The target is a pyridoxamine 5'-phosphate oxidase family protein from Burkholderiales.

Target sequence: MSQPHEPMALPPPALNALQRCCPVLVLSVDADGYARSTYSWAVAVGKDVLRFGVDGGGATDANLTREGRVSIQLIGEGGMNLLLRGPVCRLPSNPLALGEIDMRAWQMRLAGQQDQAWLGVRTSALRYHATESAAETALRELEARIGLELLVPGCLLA

Starting nanobody, numbered sequentially along the chain: QVQLVESGGGLVQAGGSLRLSCAASGFISNDAMMWWYRQAPGKEREWVAAIDVETDTIWYADSVKGRFTISRDNAKNTVYLQMNSLKPEDTAVYYCNVRQRERGGLWGSYWGQGTQVTVSA

A model of the two together, with the target as the first chain:
Amino acid sequence: MSQPHEPMALPPPALNALQRCCPVLVLSVDADGYARSTYSWAVAVGKDVLRFGVDGGGATDANLTREGRVSIQLIGEGGMNLLLRGPVCRLPSNPLALGEIDMRAWQMRLAGQQDQAWLGVRTSALRYHATESAAETALRELEARIGLELLVPGCLLA
Amino acid sequence: QVQLVESGGGLVQAGGSLRLSCAASGFISNDAMMWWYRQAPGKEREWVAAIDVETDTIWYADSVKGRFTISRDNAKNTVYLQMNSLKPEDTAVYYCNVRQRERGGLWGSYWGQGTQVTVSA
């Protein structure tokens, strides 16, 4: 219910999942007041700090710029269903080095979290799978590349 | 440059106890998280316990709650795992892990080489 005193830390199941590229839903509010949900990927860069990708120039990018805060839904295997939220900043870096993909890094400092898993249930992880099996490896490689790009040190120093 | 060395593993009968130690050398940040993981043959490595160095907040995986206790020395460079009521399913190599922010802002992750725990029926 109430936020704990500082420091706040992501629970170990979330930190374990976020040590590599982890699918998340990035939640924001449009200018007209409707909620927006966008599938993306995140990594932890601290016990209470995570980074995630946002399409450059898209609606989510605009929403986060306007509001300065984000909510993130993390749904992982084994009953993990977490709502995370906090202030956010766009990292002052070029688009991630992902070829034709225009993805920008944002960083959230954890200010609140809520465990939304029901007792006695298990969850399937939130995850894309390629429709063609031959494309699955390329998808996994893209996710790995996104995770590595989100860890680039220059973003922390700017 | 954190180096971790686990010790205390061995062979024990079901229902027995072992105490694992993880000695850390090098700088451990006040904001570090220290973890115990295990890996059984043919399985993925899984976390079993964690402690936040700054707050001493402790977490356990469901499979070990009530049986395992993580702690650390006041000197701040050694973490322990007391394992009681051991089951054959606990047989694994146990690893110590430290995650912390390094100079320059990187989030670092350091692993020990592991210590074998074998629980016979």
């Amino acid at each position: 219910m109430s936020q704990p005193h500082e420091p706040m830390a992501l629970p170990p199941p979330a930190l374990n999942a976020l040590q590599r590229c982890c699918p998340v839903l990035v939640l924001s509010v449009d200018a007209d007041g409707y909620a927006r949900s966008t599938y993306s990927w995140a990594v932890a860069v601290g016990k209470d700090v995570l980074r995630f990708g946002v399409d450059g120039g898209g609606a989510t990018d605009a929403n986060l710029t306007r509001e300065g805060r984000v909510s993130i839904q993390l749904i992982g295997e084994g009953g993990m269903n977490l709502l995370l939220r906090g202030p956010v900043c766009r990292l002052p870096s070029n688009p991630l080095a992902l070829g034709e993909i225009d993805m920008r890094a944002w960083q959230m400092r954890l200010a609140g979290q809520q465990d939304q898993a029901w007792l006695g249930v298990r969850t399937s992880a939130l995850r894309y799978h390629a429709t063609e099996s031959a494309a699955e490896t390329a998808l996994r490689e893209l996710e790995a590349r996104i995770g590595l790009e989100l860890l680039v040190p220059g973003c922390l120093l700017a | 440059q954190v180096q971790l060395v686990e010790s205390g593993g061995g062979l024990v009968q079901a229902g027995g106890s072992l105490r694992l130690s993880c000695a850390a050398s090098g700088f451990i940040s006040n904001d570090a998280m220290m973890w115990w993981y295990r890996q059984a043959p043919g399985k993925e490595r899984e976390w079993v316990a964690a402690i936040d160095v700054e707050t001493d907040t402790i977490w356990y995986a469901d499979s070990v709650k009530g049986r395992f206790t993580i702690s650390r020395d006041n000197a701040k460079n050694t973490v322990y795992l007391q394992m009681n009521s051991l089951k054959p399913e606990d047989t694994a190599v146990y690893y110590c892990n430290v995650r912390q922010r390094e100079r320059g802002g990187l989030w670092g992750s350091y692993w020990g080489q592991g210590t074998q725990v074998t629980v016979s029926a």

All structures and effects on binding described here are computed predictions, and none has been measured.

## Variant 1

The binder substitutions are D to R at position 31 (CDR1) and G to R at 104 (CDR3). This variant may well bind far less tightly than the running best, here the starting design, and has no reliable predicted pose. D31 only grazes target K47, and G104 has no steady contact. An arginine near that lysine could be repelled.

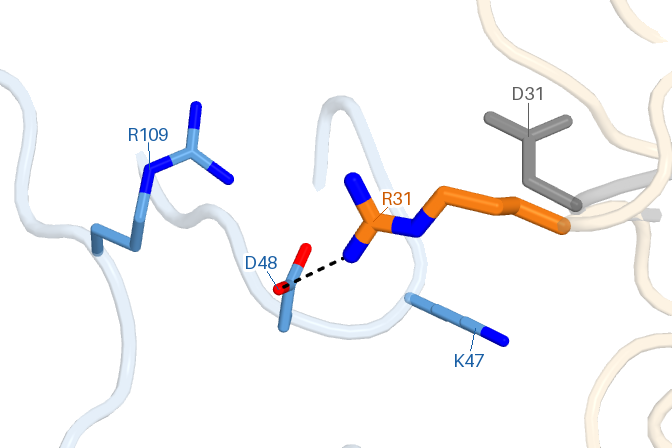
D to R at 31 near target K47, D48 and R109, with old side chains gray, new ones orange and target residues blue. Each close-up shows one of several predicted models, with close polar atoms joined by dashes; some don't hold up in repeat predictions, and the text doesn't count them.

## Variant 2

G to F at position 104 and L to F at 106 modify CDR3. Seemingly, predicted affinity is far lower than that of the running best, and no dependable pose emerges. Originally only L106 reaches the target, brushing L151. Two bulky rings may disturb the loop, but the contacts cannot establish this.

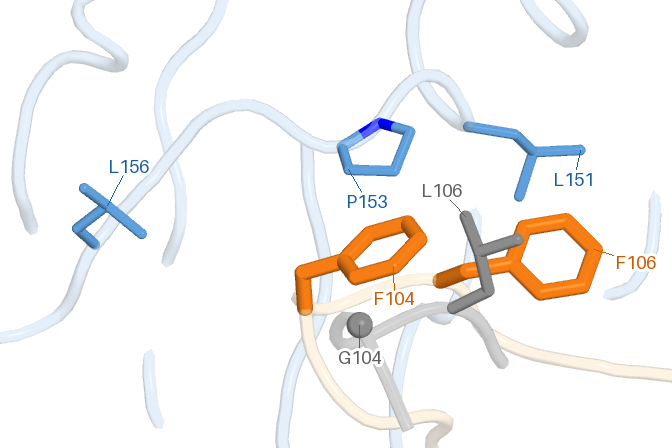
G to F at 104 and L to F at 106, with target L151, P153 and L156.

## Variant 3

With D to S at position 31, M to N at 33 and D to N at 52, predicted affinity probably sinks far below the running best. The pose becomes uncertain. M33 (CDR1) lies against target L15 and K47, and D52 (CDR2) forms a salt bridge with K47. Giving up both nonpolar surface and charge plausibly undermines this patch.

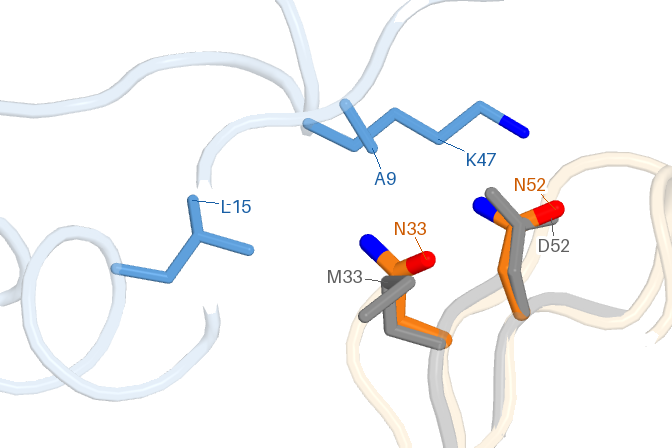
M to N at 33 and D to N at 52, overlaid on the earlier pose, with target A9, L15 and K47.

## Variant 4

Taken together, E to R at position 54 (CDR2) and G to R at 105 may well weaken predicted binding relative to the running best. E54 contacts target P7 and pairs with target K47, whereas R54 puts a like charge beside that lysine, a likely penalty. Position 105 stays free of steady contacts. Binder D31 gains a backbone hydrogen bond to K47, while binder R101 loses one to the backbone of target V45.

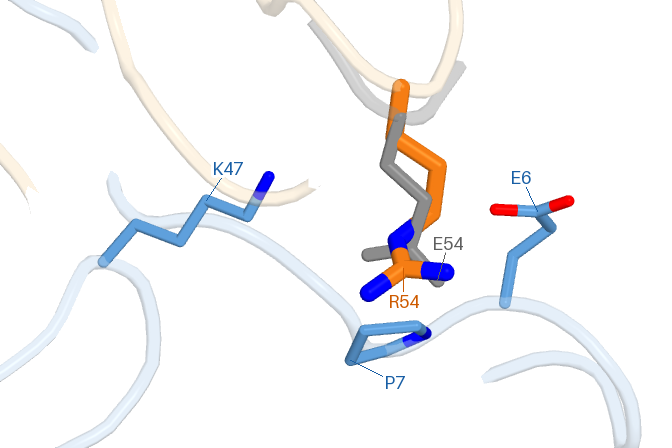
E to R at 54, with target E6, P7 and K47.

## Variant 5

This variant combines D to E at position 31, W to E at 59 (CDR2) and R to I at 99 (CDR3). Its predicted affinity appears far lower than that of the running best, with no trustworthy pose. W59 rests on target P12, and R99 hydrogen-bonds to target Q19 and the L15 backbone. Glutamate is probably a poor partner for proline, though the individual effects are unresolved.

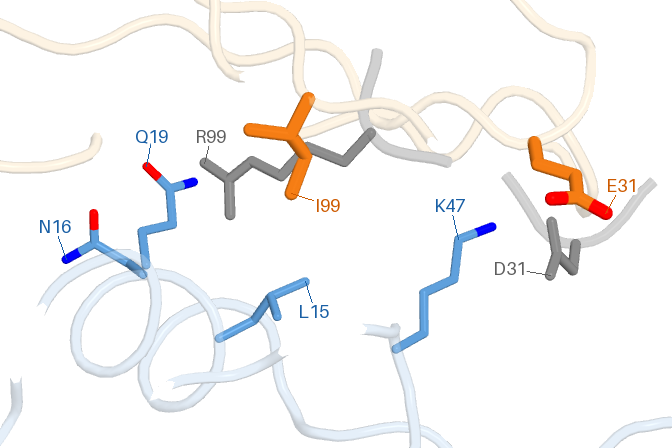
R to I at 99 and D to E at 31, with target L15, N16, Q19 and K47.

## Variant 6

With W to Y at position 59 and R to S at 101 (CDR3), predicted affinity probably rises above the running best. Y59 preserves the aromatic contact with target P12, and binder framework residue Y37 now packs against target N16. S101 forgoes the hydrogen bond from R101 to the target V45 backbone, which thus seems dispensable. The contacts do not clearly explain the gain. Both substitutions are carried forward.

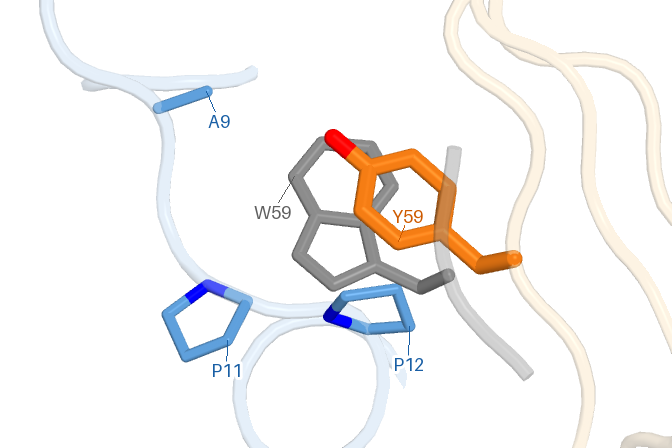
W to Y at 59, with target A9, P11 and P12.

## Variant 7

The variant with D to Y at position 52 and R to L at 99 may well bind far less tightly than the running best in the prediction. Y52 trades the salt bridge with target K47 for contact with target A9 alone, and binder M33 also leaves K47. L99 lies against target L15 and Q19 without the arginine's hydrogen bonds. Here the new packing apparently fails to repay the lost interactions.

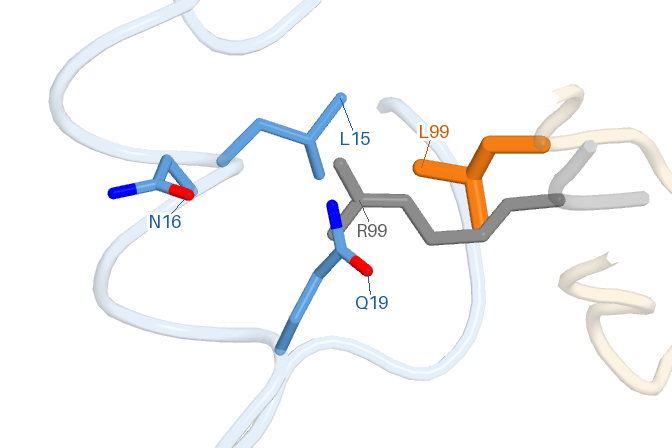
R to L at 99, with target L15, N16 and Q19.

## Variant 8

D to E at position 52 and D to Q at 56, both in CDR2, seemingly give far lower predicted affinity than the running best. E52 keeps the charge but only skims target K47, and binder E54 loses its own salt bridge to that lysine. Neither residue at 56 makes steady contact. Side-chain length probably matters as well as charge.

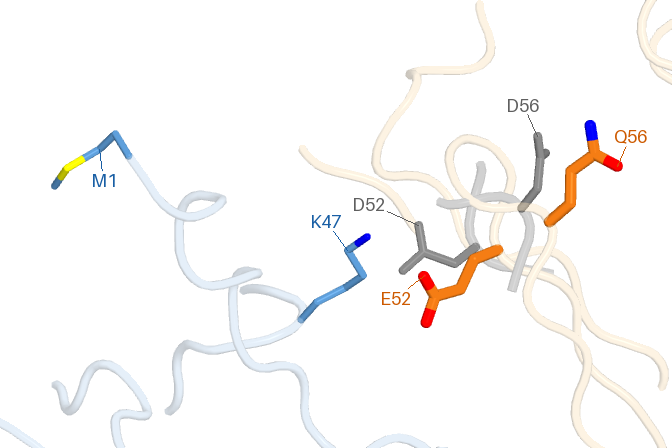
D to E at 52 and D to Q at 56, with target M1 and K47.

## Variant 9

Three substitutions fall in CDR3: R to L at position 99, E to D at 102 and G to S at 104. Predicted affinity probably climbs above the running best. L99 retains packing on target Q19 without hydrogen bonds, binder S109 gains a hydrogen bond to Q19, and binder M33 gains contact with target L15. Positions 102 and 104 have no steady contacts before or after, so any contribution is presumably indirect. All three are carried forward.

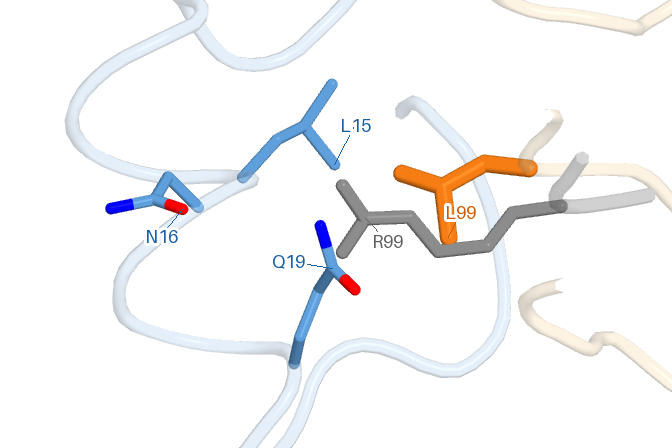
R to L at 99, with target L15, N16 and Q19.

## Variant 10

Together, D to Q at position 52 and Y to H at 59 may well leave predicted binding far weaker than in the running best. Neutral Q52 cannot form the salt bridge and only brushes target A9 and K47, while binder M33 loses its K47 contact. H59 still meets target P12, making position 52 the likelier cause.

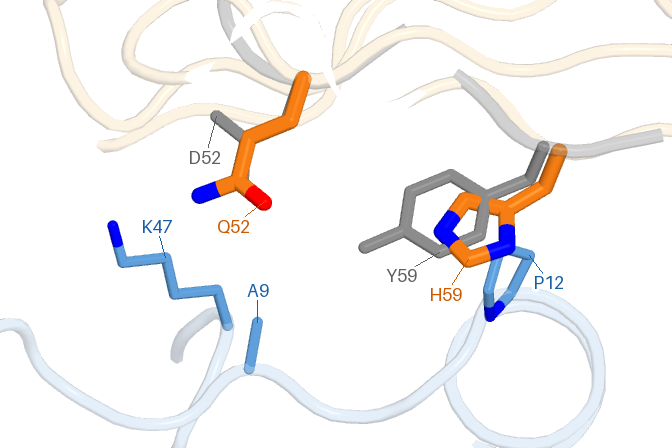
D to Q at 52 and Y to H at 59, with target A9, P12 and K47.

## Variant 11

With N to R at position 97 and L to S at 106, both in CDR3, predicted affinity seems far lower than that of the running best. N97 grazes target Q19, and R97 merely grazes N16 as well. S106 drops a faint contact with target L151. Binder M33, Y37 and W47 lose interactions with target K47, Q19 and N16, respectively, suggesting that the long arginine unsettles its surroundings.

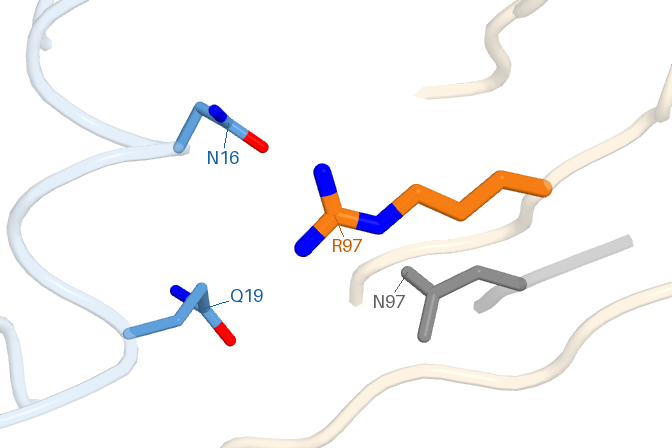
N to R at 97, with target N16 and Q19.

## Variant 12

After N to E at position 97 and L to D at 99, predicted affinity probably falls far below the running best. The binder adopts a different pose. Instead of meeting target Q19, both acids form salt bridges with target R69, and D99 also pairs with R85. These pairs apparently cannot replace the original interface.

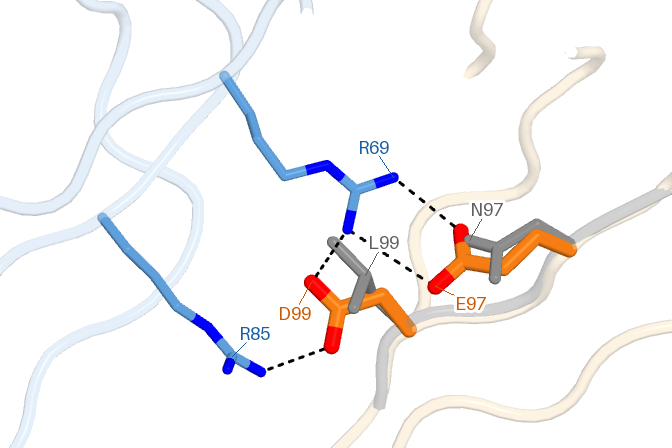
N to E at 97 and L to D at 99, with target R69 and R85 and the old binder overlaid on the new pose.

## Variant 13

The variant with M to V at position 33 and D to Y at 52 may well bind more tightly than the running best, as modelled. V33 keeps target L15 but releases K47. Y52 exchanges the K47 salt bridge for packing against target A9, P12 and L15 and a hydrogen bond to the L10 backbone. In variant 7, with M33 present, the same tyrosine reached only A9. The smaller valine may make room for the ring, although those designs also differ at 102 and 104. Both substitutions are carried forward.

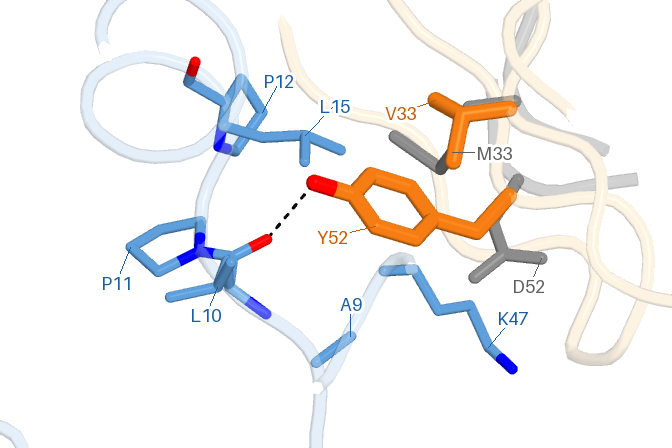
M to V at 33 and D to Y at 52, with target A9, L10, P11, P12, L15 and K47.

## Variant 14

Y to D at position 52 and Y to W at 59 restore starting residues, alongside L to W at 99. Seemingly, predicted affinity is lower than that of the running best. D52 recovers the salt bridge with target K47, W59 still covers P12, and W99 extends beyond L15 and Q19 to A44, G46 and K47. Binder D31 and W107 gain hydrogen bonds, while V33 shifts from target L15 to K47. These additions apparently do not offset losing the contacts of Y52.

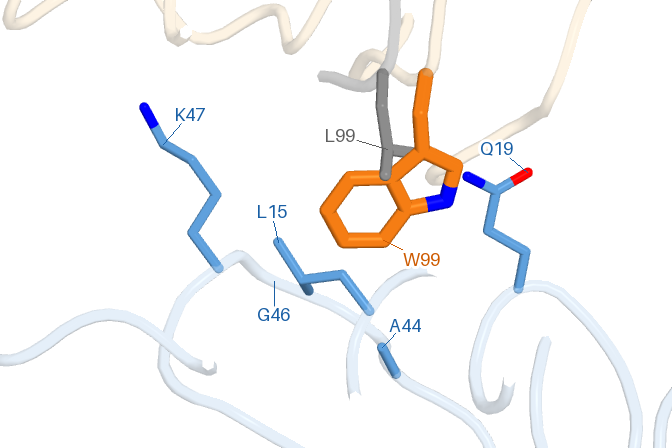
L to W at 99, with target L15, Q19, A44, G46 and K47.

## Variant 15

With W to T at position 35 (CDR1) and L to S at 99, predicted affinity probably drops below the running best. W35 spans target P12, L15 and N16, whereas T35 makes no steady contact and S99 only skims Q19. Binder W47 also loses target N16, and Y52 loses L15. The smaller side chains likely leave this helix poorly covered.

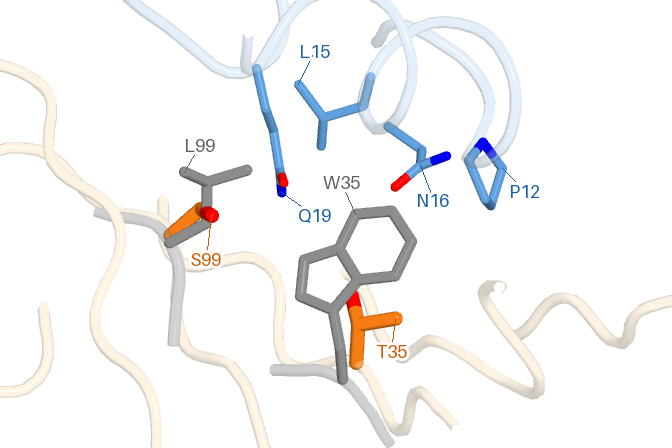
W to T at 35 and L to S at 99, with target P12, L15, N16 and Q19.

## Variant 16

A to T at position 50 (CDR2) and L to H at 99 may well make predicted binding far weaker than in the running best. T50 packs on target P12, which alanine only grazes, and H99 hydrogen-bonds to target Q19 but leaves L15. Binder V33 and Y52 gain contact with target K47, yet Y52 loses L15, and binder Y37 and W47 stop packing on N16. The fit against the helix appears to loosen.

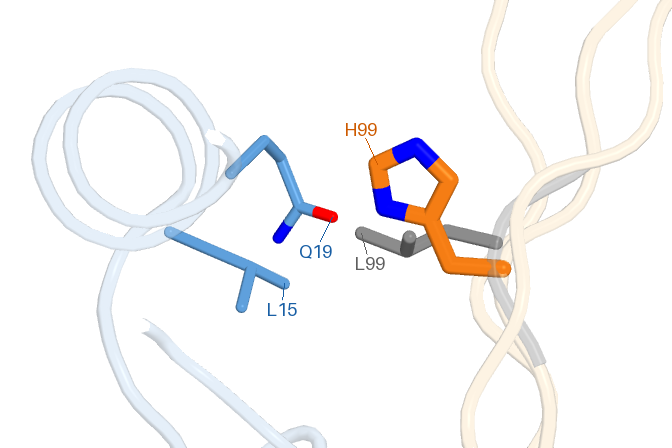
L to H at 99, with target L15 and Q19.

## Overall best design

Variant 13 is the overall best, with a confidently modelled interface and predicted binding far stronger than that of the starting design.

Final sequence: QVQLVESGGGLVQAGGSLRLSCAASGFISNDAVMWWYRQAPGKEREWVAAIYVETDTIYYADSVKGRFTISRDNAKNTVYLQMNSLKPEDTAVYYCNVLQSDRSGLWGSYWGQGTQVTVSA

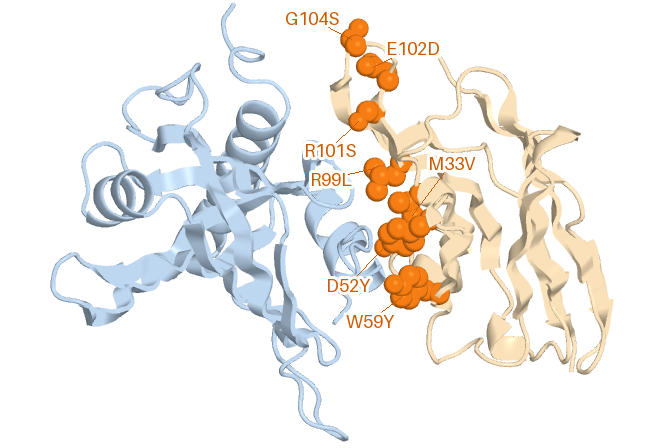
The final complex, with the target pale blue, the binder pale orange and side chains that differ from the start as orange spheres.

The predictions favor aromatic and aliphatic cover over the target helix bearing P12, P13, L15, N16 and Q19. Binder W35, W47 and Y59 surround P12, Y37 hydrogen-bonds to N16, V33 meets L15, and the medium-sized, nonpolar L99 lies across L15 and Q19. At position 52, tyrosine is favored in combination with V33, where it also engages the target loop at A9 and L10. With M33, aspartate fares better than the alternatives tried, all of which came with other substitutions.

At the edge of the site, the predictions favor an acid at binder position 54 to pair with target K47, with T55 against target P7 and the large ring of W107 over target V45, G46 and K47.

Although the substitutions were tested only in combination, the predictions argue against positive charge near target K47, charged residues at binder position 97, small polar residues at 35 and 99, and added bulk at 50, 104 and 106. They also disfavor new salt bridges or hydrogen bonds that come at the expense of packing around target L15 and N16.